Lecture notes: a nanobody on the specificity subunit of a Campylobacter restriction enzyme

The most distinctive residue of this site is an aspartate on an exposed loop of the target, where two neighboring residues of the binder meet it at once. The target is restriction endonuclease subunit S from Campylobacter, possibly one domain of it; subunits of this kind recognize the DNA sequence on which the enzyme acts. The binder is a nanobody, a single antibody domain that reaches its target mainly through three loops, CDR1, CDR2 and CDR3. Everything reported here about structure or binding comes out of a computer model; none of it has been measured.

Target sequence: MDSEFLSSFNKTIKEYALSNPIFKLSIGKRVLNNELLENGQIPVYSANVLEVFGFVNKEILQDYDNDSVLWGIDGDWMVGFIPKNKKFYPTDHCGVLRVDDTKINAKYISFILNEAGKKQGFSRKLRASIDRIKALRVKLPSLEFQDQIADITDKIEKKSMNIK

Starting binder sequence: QVQLVESGGGLVQAGGSLRLSCAASRRIFSRYVLAWFRQAPGKEREFVAKISKSGGTATYGDSVKGRFTISRDNAEYLVYLQMDSLKPEDTAVYYCAAISSWYPEYTEDHADYWGQGTQVTVSS

This is the structural model for those sequences.
Amino acid sequence: MDSEFLSSFNKTIKEYALSNPIFKLSIGKRVLNNELLENGQIPVYSANVLEVFGFVNKEILQDYDNDSVLWGIDGDWMVGFIPKNKKFYPTDHCGVLRVDDTKINAKYISFILNEAGKKQGFSRKLRASIDRIKALRVKLPSLEFQDQIADITDKIEKKSMNIK
Amino acid sequence: QVQLVESGGGLVQAGGSLRLSCAASRRIFSRYVLAWFRQAPGKEREFVAKISKSGGTATYGDSVKGRFTISRDNAEYLVYLQMDSLKPEDTAVYYCAAISSWYPEYTEDHADYWGQGTQVTVSS
Repeated sequence: MDSEFLSSFNKTIKEYALSNPIFKLSIGKRVLNNELLENGQIPVYSANVLEVFGFVNKEILQDYDNDSVLWGIDGDWMVGFIPKNKKFYPTDHCGVLRVDDTKINAKYISFILNEAGKKQGFSRKLRASIDRIKALRVKLPSLEFQDQIADITDKIEKKSMNIK
Repeated sequence: QVQLVESGGGLVQAGGSLRLSCAASRRIFSRYVLAWFRQAPGKEREFVAKISKSGGTATYGDSVKGRFTISRDNAEYLVYLQMDSLKPEDTAVYYCAAISSWYPEYTEDHADYWGQGTQVTVSS
């Protein structure tokens, strides 16, 4: 490995606060129990972003052409992932993180956000408010490296599900 | 390295049809909104059509609405422009472009990749 490669690799790692505009962070909107539909088509996610909370037939997001990383604002720290082309409705207890996928792998960021939240101690006693999420700092390697990590993470997650 | 390749251009009589194709690399196809632009001699490049990464949403320039249809084949990494009811005013070089979806504007300023273009000539 020559010194030119190592110098190039070091130059590609940058640190960002999640407040940087290369990230788009938002919070969903409140859903009342009487708004939930037994036969609705759009899954609702609340603080437990790993499970469907209920269903509706209304939309709050402008589009679904991007992957979405979800975080639970209250309760135990949880990070979820909704692939592009799947409709969903986030409540005001569910945060949504989107990225420019020409520069950042959303699955990679979901892993990094999950680890950062654990380190920060988000919990029932420390809410993962949007302001606290914005203050988190992350290191971004090259997109190619992010893709490699995301692929490995997906394979590990699929094996964990299959062990059941 | 060539990232986008257009094909399917040619000479056609007014009222006729052509289908253009754009082959994209897998990386571009999965990460960019794909679009068609055109440029007639002496004119600025003009937006023609774009299609979302999912293929569920297509948007058209006013001059081609109702006559042109954009579509994508995710298995083959191809984008098509079906051009019907062609007019002499449609004569131009047609370019495939990869636009970042981060910016909602459909300007060429946000296109990171361009093909080399394919000539479409519509005779009266």

Residues are numbered sequentially along each chain, so the binder's numbers may differ from standard antibody schemes. The aspartate is target Asp65. In the starting model, binder Lys53 and Ser54, both in CDR2, hydrogen-bond to it through their backbones. Lys53 also uses its side chain, bonding to the backbone of Asp65 and to Asn66 and forming a salt bridge with Asp101. In CDR1, Arg31 lies against target Leu143 and pairs with Asp147 on a helix, while Tyr32 rests on Thr102. In CDR3, Ser101 hydrogen-bonds to Asn66, and Trp102 covers a patch made by Ile22, Phe23, Lys24, Arg98, Val99 and Asp100. Each trial edits the running best, which at first is this starting design.

In trial 1, the interaction between the target and the p.Ser54His/p.Ser100Gln variant is predicted to suffer badly, so the starting design stays the running best. Ser54 is a small CDR2 residue that bonds to Asp65 through its backbone and touches Asn85. Ser100, in CDR3, only grazes Asp100 and Thr102. The model finds no reliable placement for the variant, so its new contacts cannot be read. Histidine's bulk may fit poorly where serine sits close to the target, but the two edits are not separated.

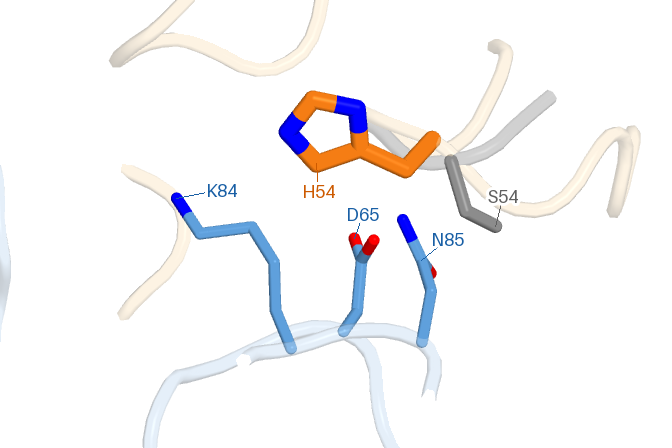
Close-up of p.Ser54His with target residues Asp65, Lys84 and Asn85; the old side chain is gray, the new one orange and the target's residues blue. Here and below, any dashes link polar atoms that lie close in one sampled model; only those that persist from model to model count as bonds in the text.

According to the prediction for trial 2, p.Ser30Asp/p.Ser52Phe makes the binder worse at holding the target, and the running best is unchanged. Ser30 in CDR1 sits near target Lys84, and as aspartate it gains a backbone hydrogen bond there. Ser52 in CDR2 has only marginal contact with Asp65, whereas Phe52 presses against it. Elsewhere, Trp102 loses its contact with Ile22. A plausible inference is that a greasy phenylalanine gains little from lying against a charged aspartate.

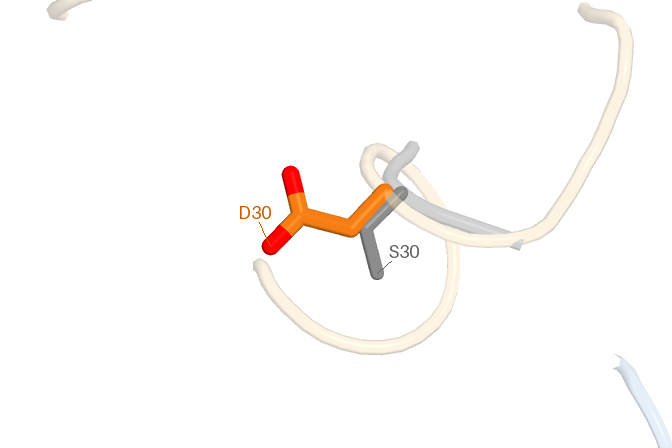
Close-up of p.Ser30Asp, with no target residue close enough to be drawn.

As a variant of the running best, p.Ser54Asp/p.Ser101Ala in trial 3 is predicted to be a weaker binder of the target, and it is set aside. Ser54 is the neighbor of Asp65 and Asn85; Ser101 supplies the hydrogen bond to Asn66, which alanine's side chain cannot make. The variant's own contacts are not modelled dependably. Aspartate at position 54 probably also sets a negative charge near that of Asp65, though either edit could account for the loss.

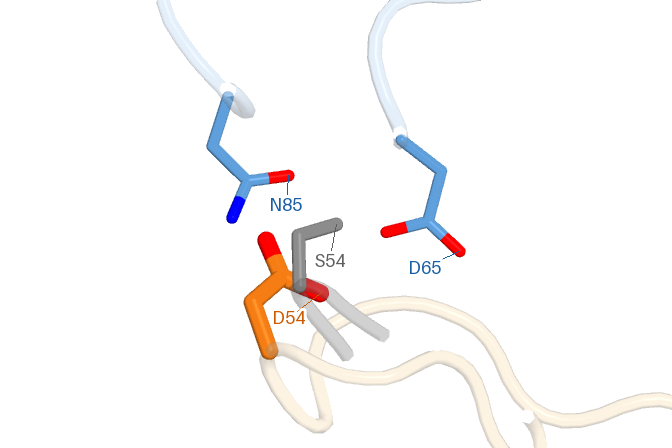
Close-up of p.Ser54Asp with target residues Asp65 and Asn85.

Trial 4, p.Tyr32Asp/p.Ser54Asn against the target: very unfavorable, by prediction. The starting design goes forward again. Tyr32 lays its ring on target Thr102, and Ser54 holds its usual place by Asp65 and Asn85. No trustworthy arrangement emerges for either replacement. Exchanging an aromatic ring for a short, charged side chain likely gives up contact with Thr102, but the share owed to asparagine at position 54 is unknown.

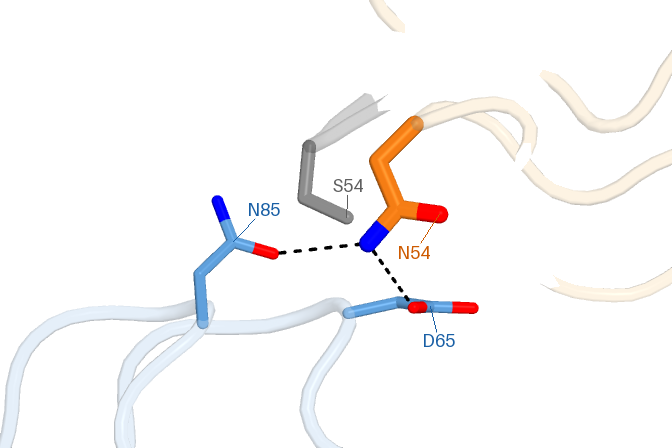
Close-up of p.Ser54Asn with target residues Asp65 and Asn85.

Swap in p.Arg31His/p.Ser52Asn for trial 5 and the binder ends up a much weaker binder, the model predicts; the running best stands. Arg31 begins with a salt bridge to Asp147 and contact with Leu143, while Ser52 hardly meets Asp65. Histidine is shorter than arginine and often uncharged, so the salt bridge may be lost. Still, the variant has no dependable pose, and the contacts do not explain so large a drop.

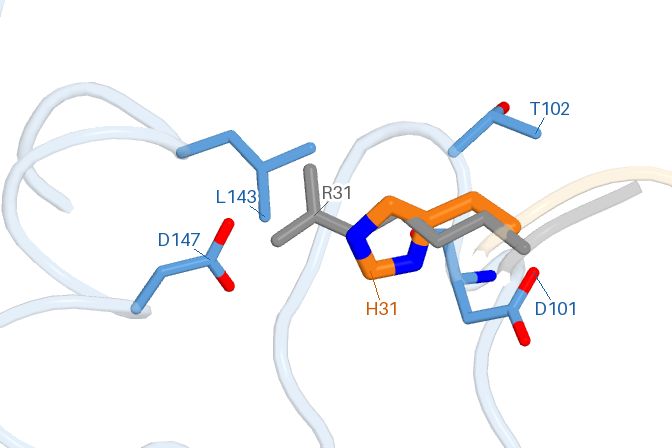
Close-up of p.Arg31His with target residues Asp101, Thr102, Leu143 and Asp147.

In trial 6, the interaction between the target and the p.Lys53Ala/p.Ser100Asn variant is predicted to suffer badly, and the variant is not kept. Lys53 is the busiest residue in CDR2, bonding to Asp65 and Asn66 and pairing with Asp101. Ser100 has only slight contact with Asp100 and Thr102. The model cannot place the new side chains with confidence. Alanine has neither the charge nor the length to replace lysine beside these acids, which is a likely reason for the drop, though Ser100Asn changes alongside it.

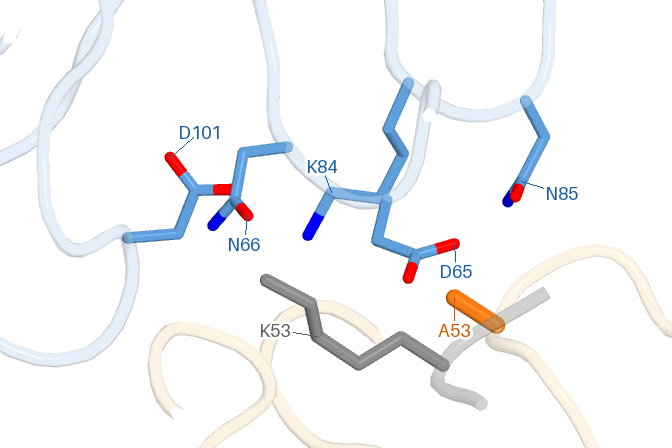
Close-up of p.Lys53Ala with target residues Asp65, Asn66, Lys84, Asn85 and Asp101.

According to the prediction for trial 7, p.Arg31Leu/p.Trp102Gln makes the binder far worse at holding the target, so the starting design remains in place. Leucine removes the charge that Arg31 offers Asp147. Trp102 covers the patch from Ile22 to Asp100 and hydrogen-bonds to Lys24 through its backbone. Glutamine is smaller, polar and not aromatic, so it probably covers that patch poorly. The variant has no reliable pose, and the pair leaves the blame undivided.

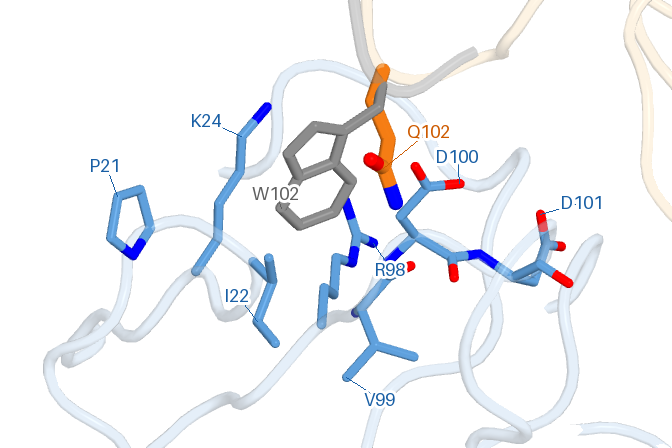
Close-up of p.Trp102Gln, laid onto the earlier design's pose, with target residues Pro21, Ile22, Lys24, Arg98, Val99, Asp100 and Asp101.

As a variant of the running best, p.Ser30Lys/p.Ser101Trp in trial 8 is predicted to be a far weaker binder of the target, and nothing is carried forward. Ser30 lies near target Lys84, and Ser101 bonds to Asn66. Neither new residue can be placed with confidence. Lysine at position 30 may bring one positive charge up to another, while tryptophan replaces a small polar residue with a very large one; the trial cannot say which matters more.

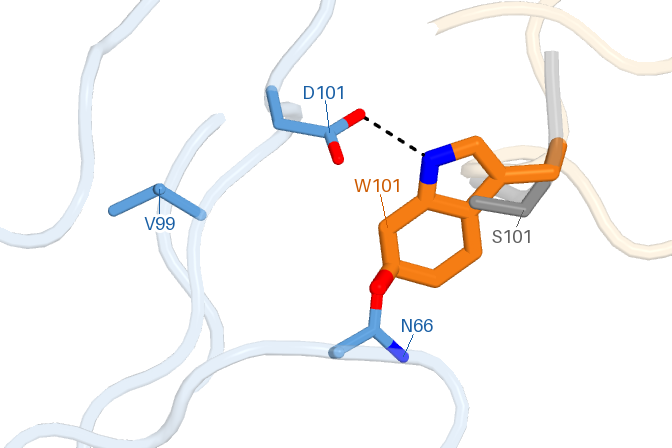
Close-up of p.Ser101Trp with target residues Asn66, Val99 and Asp101.

Trial 9, p.Ser30Ala/p.Ser101Arg against the target: unfavorable, by prediction, and the running best holds. Arg101 keeps the bond to Asn66 and adds both a salt bridge to Asp65 and a hydrogen bond to its backbone. Arg31 gains a bond to the backbone of Asp101, and binder Asp112 pairs with target Lys103. Yet Lys53 loses its contacts with Asp65 and ends up near Lys84, a like charge, while Ala30 has no lasting contact. Perhaps Arg101 displaces Lys53 from Asp65 rather than adding to it.

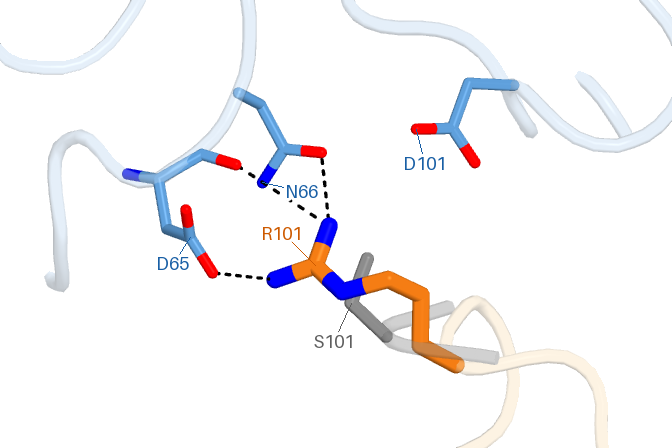
Close-up of p.Ser101Arg with target residues Asp65, Asn66 and Asp101.

Swap in p.Val33Arg/p.Ser100Arg for trial 10 and the binder ends up a weaker binder, again by prediction; the starting design survives. Val33 in CDR1 lightly touches Asp65, and Ser100 lightly touches Asp100 and Thr102. Two arginines near acidic residues might sound attractive, but the model gives them no dependable pose. The contacts therefore do not explain the result.

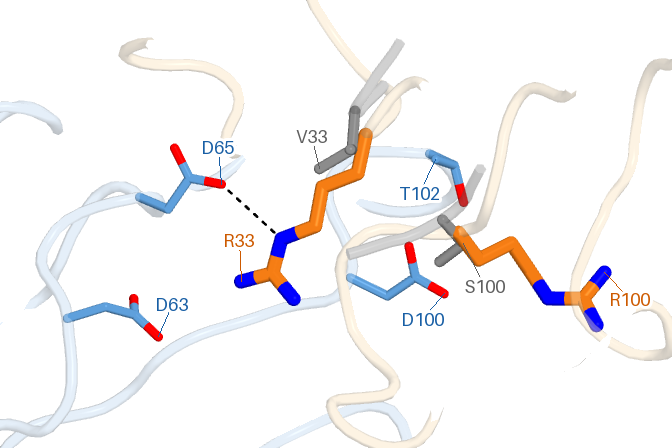
Close-up of p.Val33Arg/p.Ser100Arg with target residues Asp63, Asp65, Asp100 and Thr102.

In trial 11, the interaction between the target and the p.Arg31Ser/p.Ser54Thr variant is predicted to benefit, and this variant becomes the running best. Ser31 gives up Leu143 and the salt bridge to Asp147, but bonds to the backbone of Asp101 and touches Thr102. Thr54 keeps the backbone bond to Asp65, adds a side-chain bond to it, and also touches Lys84 and Asn85. Binder Arg27 and Ser30 gain hydrogen bonds to Asp101 and Lys84, while Ser101 loses Asn66. Threonine keeps serine's hydroxyl and adds a methyl group, which may explain the fuller contact; the gain still belongs to the pair.

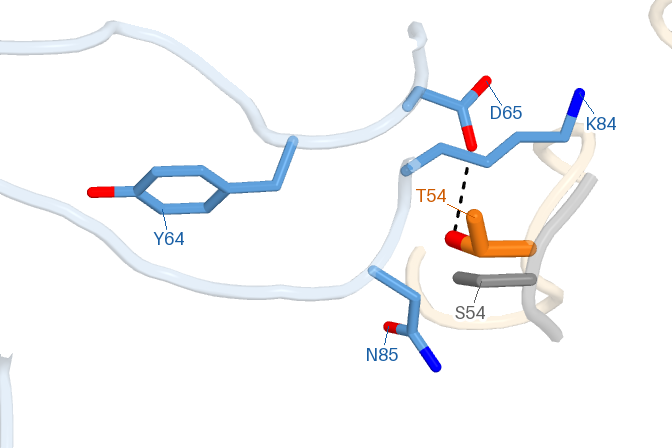
Close-up of p.Ser54Thr with target residues Tyr64, Asp65, Lys84 and Asn85.

According to the prediction for trial 12, p.Lys53Arg/p.Trp102Val makes the binder far worse at holding the target, so the trial 11 design stays. Lys53 still serves Asp65, Asn66 and Asp101, and Trp102 now also bonds to the backbone of Pro21. Arginine preserves the positive charge, while valine is much smaller than tryptophan and has no ring. Lost coverage at position 102 is thus a reasonable suspect, but no reliable pose confirms it, and arginine is not cleared.

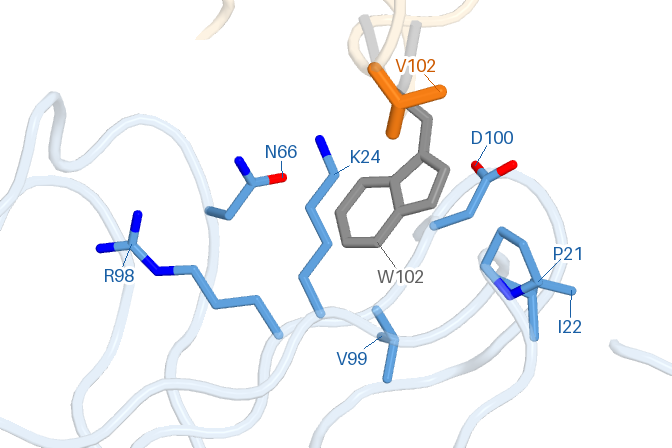
Close-up of p.Trp102Val, laid onto the earlier design's pose, with target residues Pro21, Ile22, Lys24, Asn66, Arg98, Val99 and Asp100.

As a variant of the running best, p.Lys53Asn/p.Trp102Lys in trial 13 is predicted to be a far weaker binder of the target; the trial 11 design continues. Asparagine removes the charge that faces Asp65 and Asp101. Lysine removes the aromatic ring and puts a positive charge near target Lys24 and Arg98, where repulsion is likely. With no dependable pose, the two losses cannot be weighed separately.

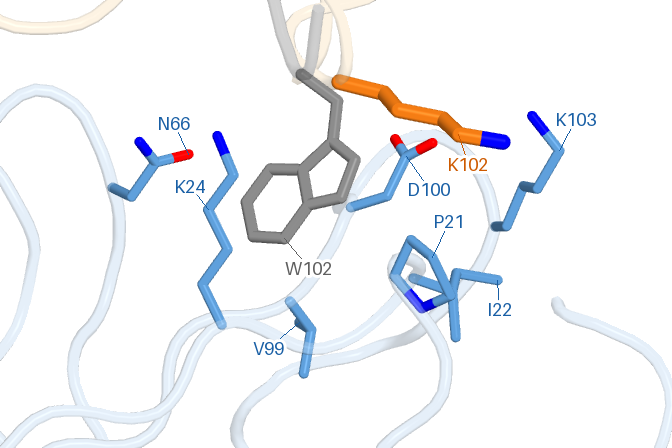
Close-up of p.Trp102Lys, laid onto the earlier design's pose, with target residues Pro21, Ile22, Lys24, Asn66, Val99, Asp100 and Lys103.

Trial 14, p.Ser31Arg/p.Ser100Asn against the target: favorable, by prediction, and this variant becomes the running best. Arg31 returns, now on a background that holds Thr54. It keeps Ser31's bond to the backbone of Asp101 and its contact with Thr102, and regains Leu143 and the salt bridge to Asp147. Asn100 turns a slight contact into hydrogen bonds with Asp100 and Thr102. Arg27 loses its bond to Asp101 and its contact with Leu143. The longer, charged arginine and the amide of asparagine plausibly both help, but they arrive together.

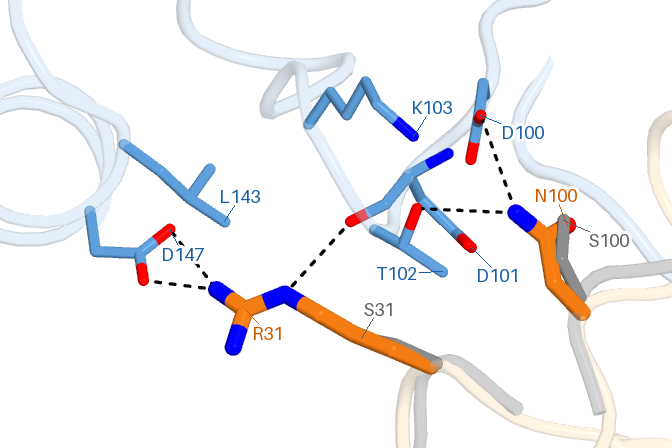
Close-up of p.Ser31Arg/p.Ser100Asn with target residues Asp100, Asp101, Thr102, Lys103, Leu143 and Asp147.

Swap in p.Tyr103Trp/p.Glu105Asn for trial 15 and the binder ends up binding about like the running best, as predicted, so the trial 14 design stays. Tyr103 in CDR3 hydrogen-bonds to Asp100; Trp103 loses that bond and rests on Pro21 instead. Position 105 has no steady contact before or after. One polar contact traded for one greasy contact may roughly balance.

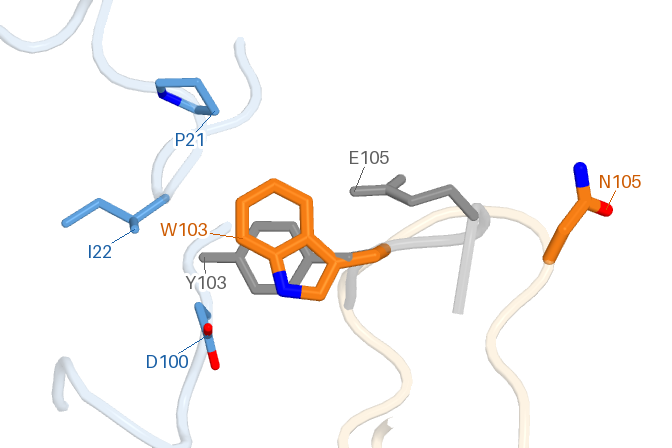
Close-up of p.Tyr103Trp/p.Glu105Asn with target residues Pro21, Ile22 and Asp100.

In trial 16, the interaction between the target and the p.Tyr103Trp/p.His110Thr variant is predicted to be essentially unaffected, and the trial 14 design is retained. Here Trp103 keeps the hydrogen bond to Asp100 and also touches Pro21 and Ile22. Position 110 makes no steady contact with either residue. The added contacts would suggest some gain, so they do not explain why none is predicted.

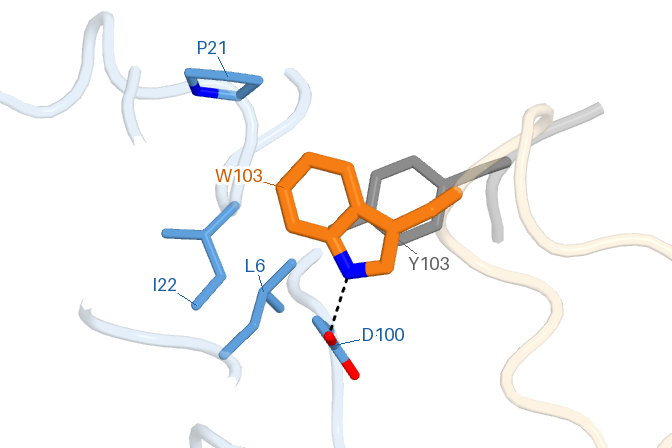
Close-up of p.Tyr103Trp with target residues Leu6, Pro21, Ile22 and Asp100.

The overall best is the trial 14 design, predicted to bind far better than the start. It differs from the start only by Thr54 and Asn100, since Arg31 is back to its original identity. The model's confidence in this interface is moderate.

Final binder sequence: QVQLVESGGGLVQAGGSLRLSCAASRRIFSRYVLAWFRQAPGKEREFVAKISKTGGTATYGDSVKGRFTISRDNAEYLVYLQMDSLKPEDTAVYYCAAINSWYPEYTEDHADYWGQGTQVTVSS

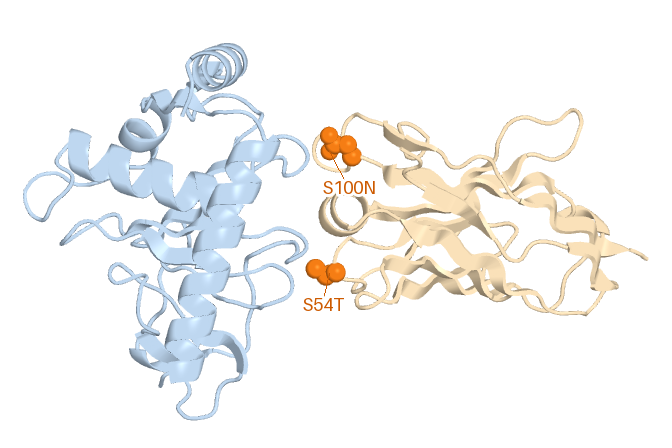
The whole final complex, with the target pale blue, the binder pale orange and the side chains that differ from the start shown as orange spheres.

What does this target want from a binder? The predictions favor a large aromatic residue at position 102, over the patch from Pro21 to Asp100. Glutamine, valine and lysine there all come with large predicted losses, though always beside a second edit. They favor lysine at position 53, among Asp65, Asn66 and Asp101; alanine, arginine and asparagine all appear in much weaker variants, but arginine is tried only alongside the loss of Trp102. At position 54 they favor a small side chain with a hydroxyl, threonine above all, while histidine, aspartate and asparagine fare poorly in company.

Arginine suits position 31 because it can reach both Asp101 and Asp147. Serine also appears there in an improved design, so the salt bridge is not indispensable; histidine and leucine appear only in weaker ones. Asparagine at position 100 bonds well in the final model but does not rescue the loss of Lys53, and glutamine and arginine do no better there. Position 103 accepts tyrosine or tryptophan. Tyr32 is best kept, as are the serines at 30, 52 and 101 and Val33, since every edit tried at these positions sits in a weaker variant. The main things to avoid are stripping the ring from position 102, removing the positive charge at 53, and adding a charge without checking its neighbors: this surface mixes acids with lysines, and a new arginine can pull an existing contact apart.